Replacements in a minibinder against cold shock-like protein CspA

A lone tryptophan lay exposed on the strands of the target, cold shock-like protein CspA from Pseudomonadota. Together with nearby phenylalanines and a histidine, it formed an aromatic surface bordered by charged side chains. The starting design against this surface was a helical minibinder of 87 residues. Every structure and outcome here was computed, with effects judged from modelled interfaces and nothing measured.

Target sequence: MPTGTVKWFNDAKGFGFIQPDGGGPDAFAHFSAIEGEGFKSLKEGARVSFELNNGAKGLMATHILAERSAALPAQAAQDSPGPVT

Starting binder sequence: SLENMSLEELFELYKNLMKEFKRKEKEGDEKAMEELAEQIAMTFMEVMMKLAAQKYSEEEMNKMSPKELFQKLSDSGFERFENFLAQ

This is the structural model for those sequences.
Amino acid sequence: MPTGTVKWFNDAKGFGFIQPDGGGPDAFAHFSAIEGEGFKSLKEGARVSFELNNGAKGLMATHILAERSAALPAQAAQDSPGPVT
Amino acid sequence: SLENMSLEELFELYKNLMKEFKRKEKEGDEKAMEELAEQIAMTFMEVMMKLAAQKYSEEEMNKMSPKELFQKLSDSGFERFENFLAQ
């Protein structure tokens, strides 16, 4: 199972990069690929597990899960999306 | 393919994918969310690459990793996309 460390993540813009433990290129991370409930964000230095996908424009991380010891704060989890018709 | 789409087409595609993602989230359809997330990430990366091509020469882009390039864009050069999404 691939694991790594969040290099940086811009909360306002919803993307960042993860450094895989095994080396190789940093992997792009979009907030929609973060699993779990609550605010989809990552902290710089957080430990994550993920899957790697080779895309035409570079390496992407999918199925991103923050590990408990460095997990994202569970803040704003109750800011659920409003009702949508 | 995404590479052939204009920035405006990519902006619309991203916006539409995110709307569908939110809809599937409300439905609790996790499998659809995962499939959409992959498409969203690919579209976002293409948007970022095209924004970079408007700001940097081909030579400059060839000297930067995607991480470096996207970090620079997030600092400045992302405003047009953000303004579009806020509409």

In the starting model, the binder's second helix laid A41, F44, M45 and M48 across a patch made of target F15, F28, H30 and M60. From its fourth helix, F70 met target F15, F17 and F28, while K67 and Q71 reached the tryptophan, target W8. Each variant was made from the best design so far, called the incumbent, and compared with it. All replacements were in the binder.

The variant K26F ranked about the same as the starting design. Neither the lysine nor the phenylalanine at this first-helix position kept a steady contact with the target, so trading a charge for a ring apparently had little to act on. The starting design remained the incumbent.

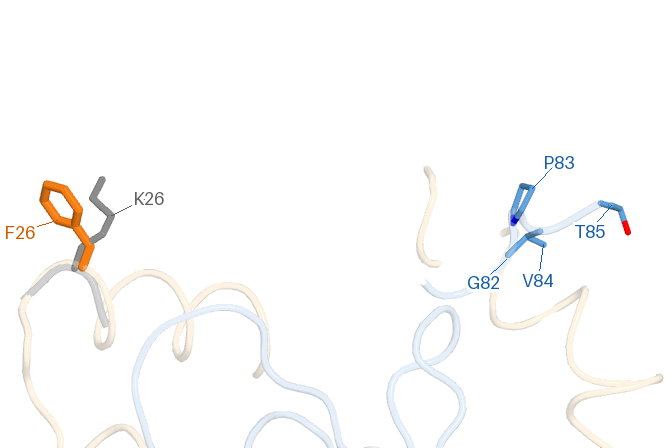
Binder replacement K26F, with the old side chain in gray, the new one in orange, and target G82, P83, V84 and T85 in blue. Here and below, any dashes link polar atoms that lie close in one sampled model; some don't hold up in repeat predictions, and the text doesn't count them.

Q71K, in the fourth helix, gave a better predicted binder and became the incumbent. The lysine rested against target W8 as the glutamine had, and binder F70 now touched W8 as well. A lysine can lay its aliphatic stem along an indole ring and bring its positive charge near the electron-rich face. Such a cation-pi interaction was a plausible source of the gain, though the contacts showed only packing.

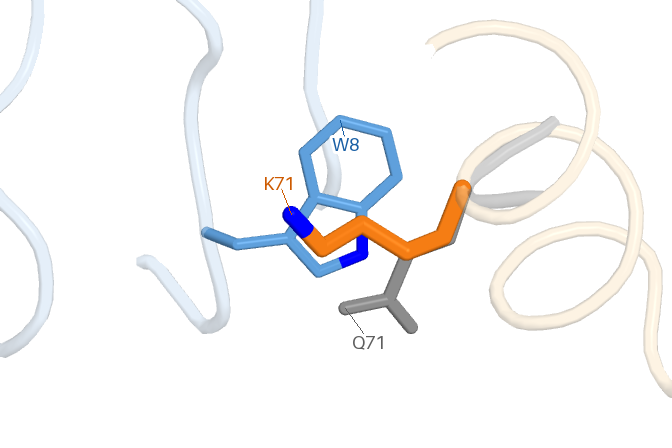
Binder replacement Q71K beside target W8.

Together, M48L and P66K ranked worse and were dropped. In the second helix, leucine kept the methionine's contact with target F15. In the fourth, the proline's packing against target F17 gave way to a hydrogen bond from lysine to the backbone of target K57. Binder M45, M49 and S74 also lost touch with target G58, K57 and K13, respectively. The new bond may have been poor compensation for the lost packing, but neither replacement was tested alone.

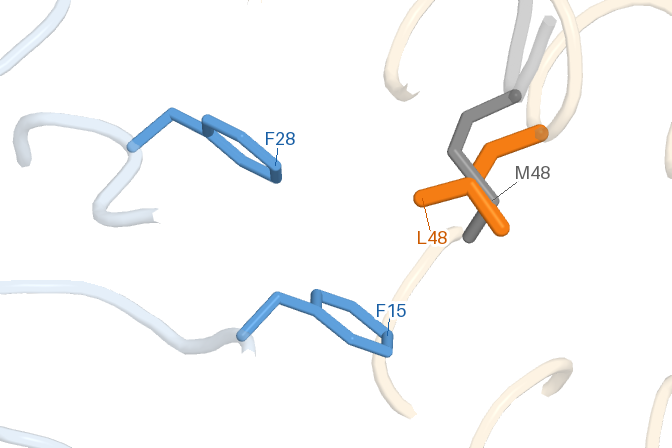
Binder replacement M48L with target F15 and F28.

Pairing E3D with F21H left the ranking essentially unchanged, and the incumbent stayed. Binder E3, in a loop, had only grazed target K57, whereas aspartate formed a salt bridge with it. Histidine in the first helix kept the phenylalanine's contact with target S32 and added a hydrogen bond to its backbone, while binder A37 gained contact with target A33. Exposed polar groups give up interactions with water when they pair, which might explain why these additions brought no clear benefit.

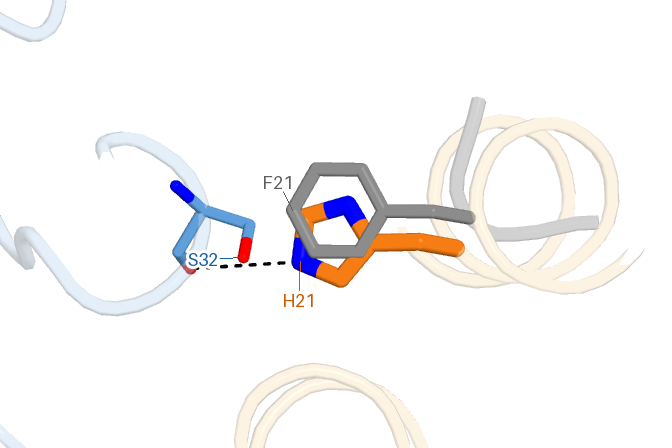
Binder replacement F21H next to target S32.

The variant carrying M48F and S74L was a far poorer predicted binder and was discarded. In the incumbent, M48 had touched target F15, and S74, on the fourth helix, had touched target K13 and F15. The variant could not be placed reliably, so its contacts were unknown. Both replacements added bulk beside the same target ring, making crowding a reasonable guess.

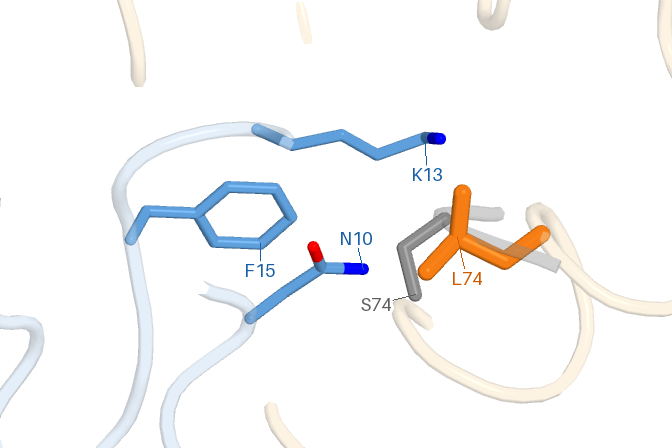
Binder replacement S74L, overlaid on the earlier design's pose, with target N10, K13 and F15.

M42H with M48H, both in the second helix, was computed to be strongly unfavorable and was not kept. Binder H42 retained the methionine's contact with target M60 and also reached target G55. Binder H48, however, lost target F15 and found no steady partner. The contacts of binder M45 with target G58 and binder F70 with target W8 also disappeared. A rigid, polar imidazole may have been a poor substitute for flexible methionine beside F15, although position 42 could have contributed.

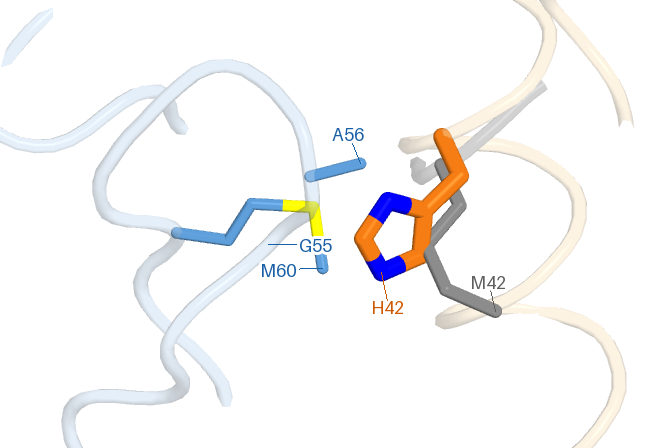
Binder replacement M42H with target G55, A56 and M60.

Combining K71D and F78I produced a variant that ranked far worse, leaving the incumbent in place. Aspartate scarcely reached target W8, where lysine had packed. In the fifth helix, F78 had covered target K13 and F15, but isoleucine only brushed K13. Binder K67 also lost its salt bridge to target D26, and binder M45 lost target M60. Both new side chains were shorter, and a carboxylate is poorly suited to an aromatic face, so either change could have been costly.

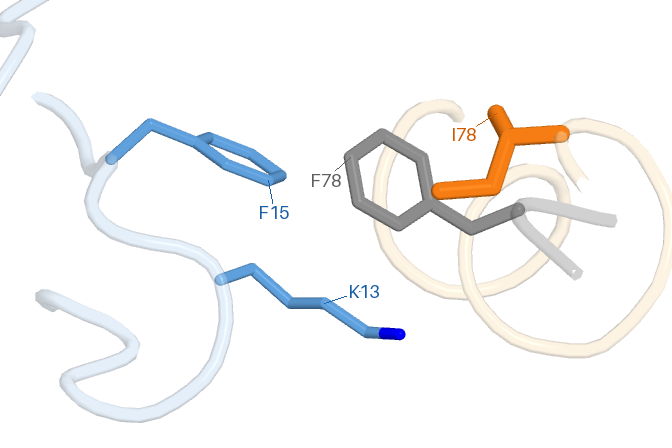
Binder replacement F78I with target K13 and F15.

M45A plus F70Y made a much poorer predicted binder, and neither was carried forward. Both original residues had been central: M45 lay against target F28, K57, G58 and M60, and F70 against target W8, F15, F17 and F28. No dependable arrangement emerged for the variant. Alanine might have left a hollow, and the tyrosine hydroxyl might have been buried without a partner, but these possibilities could not be separated.

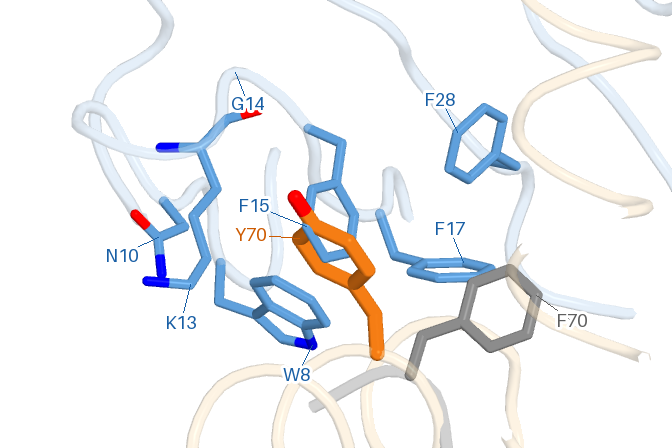
Binder replacement F70Y, superimposed on the earlier design's pose, with target residues including W8, F15, F17 and F28.

With A41L and K71E, the design ranked far worse and was set aside. Binder A41, in the second helix, had sat against target F28, and K71 against target W8. The new complex was too uncertain to yield contacts. Leucine may not have fitted where a methyl group already reached the target, while glutamate reversed the charge beside the tryptophan.

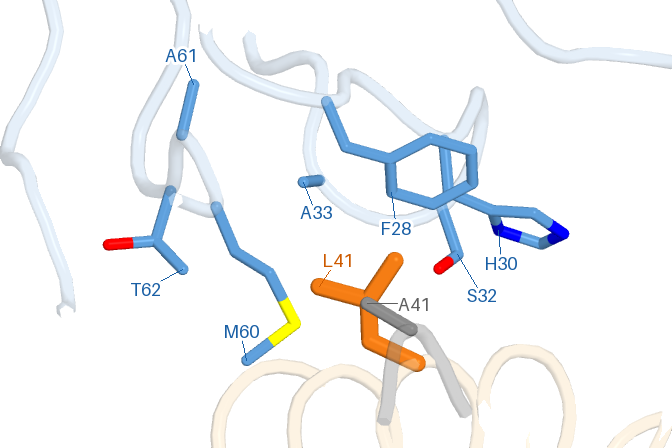
Binder replacement A41L among target residues including F28, H30, S32 and M60.

A41L paired with K71D was also computed to be strongly unfavorable, and the incumbent held. Again the model offered no trustworthy placement, so the fate of the contacts with target F28 and W8 was unknown. The shared leucine was a suspect, but both variants also put an acid at position 71, and K71D had already appeared in a much poorer design without A41L.

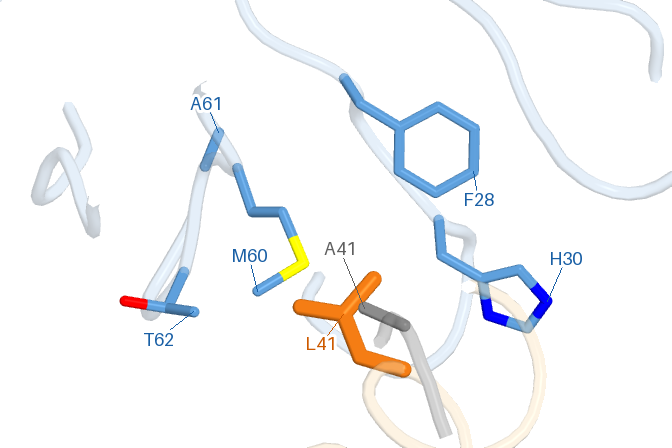
Binder replacement A41L with target F28, H30, M60, A61 and T62.

The pair K71M and F78D yielded a far poorer predicted binder and was rejected. Methionine still lay against target W8, though without a charge, while aspartate lost the phenylalanine's hold on target K13 and F15. Binder S74 gained hydrogen bonding to target K13, and binder L85 packed against that lysine too. Meanwhile binder A41 left target F28, binder K67 left target K7, and the salt bridge from binder E46 to target K57 broke. These scattered changes suggested that the binder had shifted into a less complementary fit.

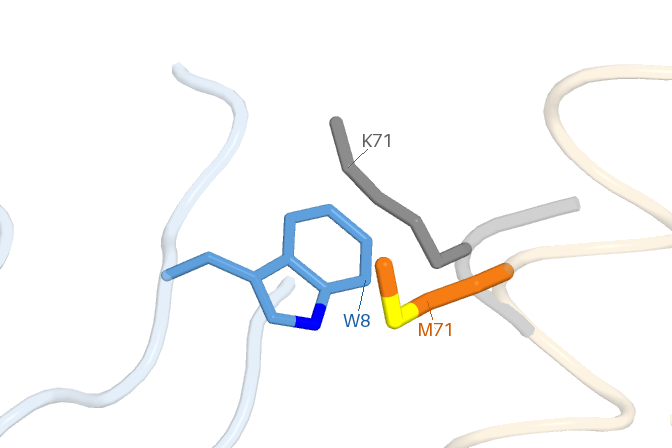
Binder replacement K71M beside target W8.

F44M and M45F, neighbors in the second helix, ranked worse and were not retained. Position 44 still met target F15, F28 and H30. Position 45 kept target F28, K57 and M60 but lost G58, and binder M49 lost target K57. These small differences explained little. Perhaps the ring and the flexible chain each fitted more closely in their original places.

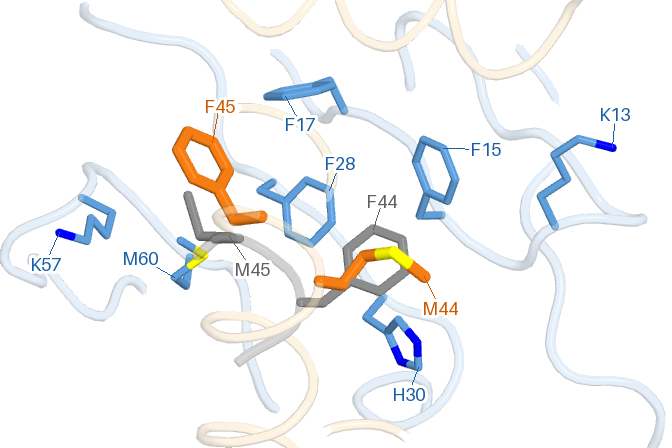
Binder replacements F44M and M45F with target residues including F15, F28, H30, K57 and M60.

On its own, A37L was computed to be strongly unfavorable, so alanine stayed. This second-helix residue had touched target S32, and leucine reached both S32 and A33. Binder E34 gained a hydrogen bond to target H63 and moved clear of the like charge on target E35. Those changes looked helpful, yet binder M45 lost contact with target G58 and M60. The larger side chain probably wedged the helix away from the target, disturbing more valuable packing farther along.

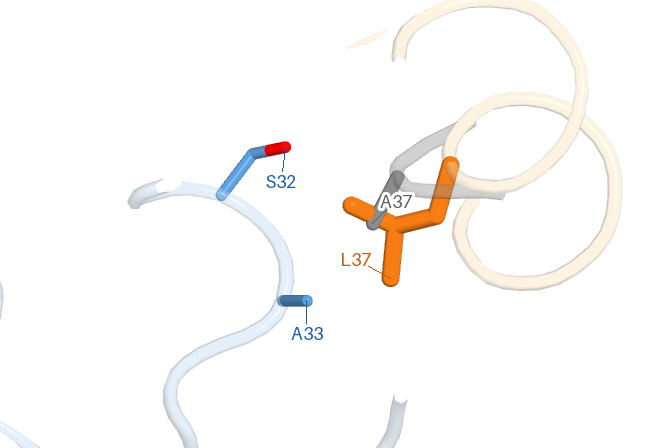
Binder replacement A37L with target S32 and A33.

F21Y was neither a clearly better nor a clearly poorer predicted binder, and it was not adopted. Tyrosine preserved the contact with target S32 and added a hydrogen bond to its backbone, just as histidine had. The position seemed to tolerate different rings while gaining little from that bond.

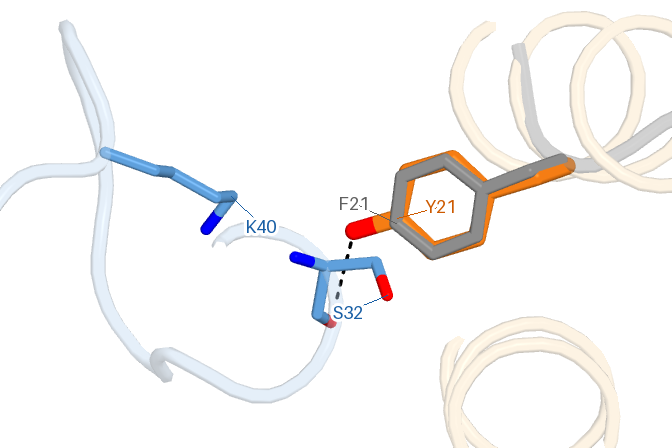
Binder replacement F21Y with target S32 and K40.

The variant with E34N and S74A ranked better, and both replacements joined K71 in the new incumbent. In the second helix, asparagine kept the contact with target H63 while removing a negative charge close to target E35. Alanine packed against target K13 and F15 as serine had, and binder A37 gained contact with target A33. Relief of repulsion could have helped, as could a small nonpolar group beside F15, but the credit could not be divided. The earlier result with S74L was consistent with limited room at position 74.

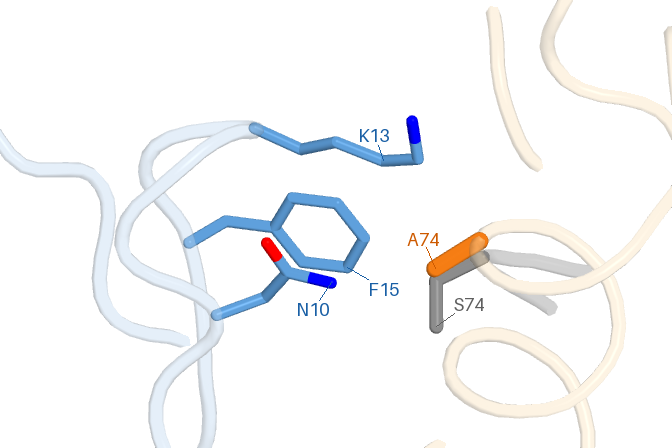
Binder replacement S74A with target N10, K13 and F15.

M45I together with M49Y was computed to be favorable, and this variant became the incumbent. Isoleucine held target F28, K57 and M60 while giving up G58. A turn along the second helix, tyrosine took over the methionine's contact with target K57, and binder E3 gained a salt bridge to the same lysine. The compact isoleucine may have fitted well, and the tyrosine ring may have offered the lysine a broader surface. Losing the G58 contact, also seen in several poorer variants, was evidently compatible with improvement.

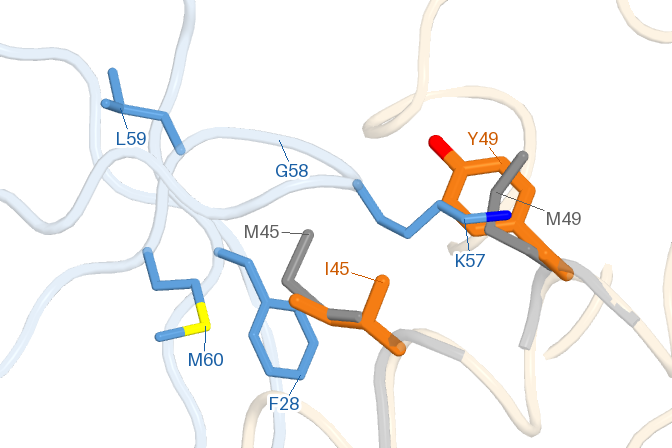
Binder replacements M45I and M49Y with target F28, K57, G58, L59 and M60.

P66M ranked about level with the incumbent and was not taken up. Methionine kept the proline's contact with target F17 and extended to target G58. As with the added bonds at position 21, an extra contact did not translate into a computed gain.

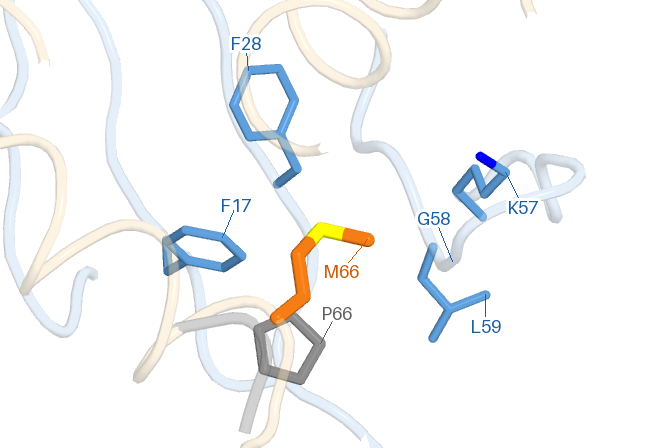
Binder replacement P66M with target F17, F28, K57, G58 and L59.

The best design overall carried E34N, M45I, M49Y, Q71K and S74A. It ranked far better than the start, and its interface was predicted with confidence.

Final binder sequence: SLENMSLEELFELYKNLMKEFKRKEKEGDEKAMNELAEQIAMTFIEVMYKLAAQKYSEEEMNKMSPKELFKKLADSGFERFENFLAQ

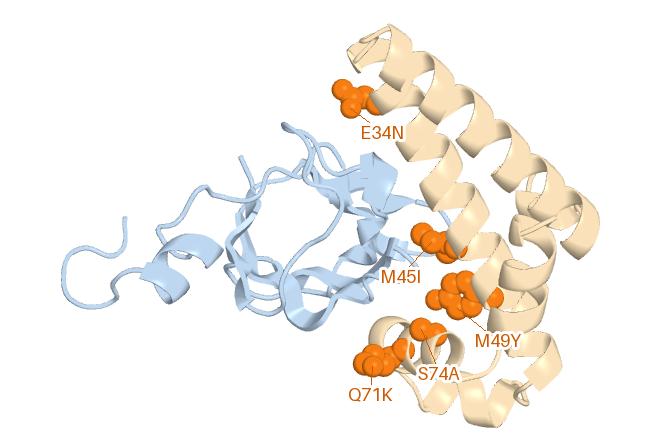
The whole final complex, with the target in pale blue, the binder in pale orange, and side chains that differ from the start as orange spheres.

For this target, the predictions favored a close-fitting nonpolar surface over F15, F17, F28 and M60, supplied chiefly by binder F44, I45, M48 and F70, with binder F78 covering target K13 and F15. Lysine at binder position 71, beside target W8, was the only gain traced to a single replacement. Paired changes supported a neutral residue at 34 with alanine at 74, and isoleucine at 45 with tyrosine at 49. Around this core, the best model had salt bridges from binder E3 and E46 to target K57, binder K67 to target D26, and binder E82 to target K13.

The predictions also favored keeping binder position 37 small. Less directly, because the replacements came in pairs, they argued against bulk at 41 and 74, acids at 71, alanine at 45, and the substitutes tried for F44, M48, F70 and F78. Extra polar contacts at the rim earned little, and the better predicted binders preserved the packing across the target's aromatic face.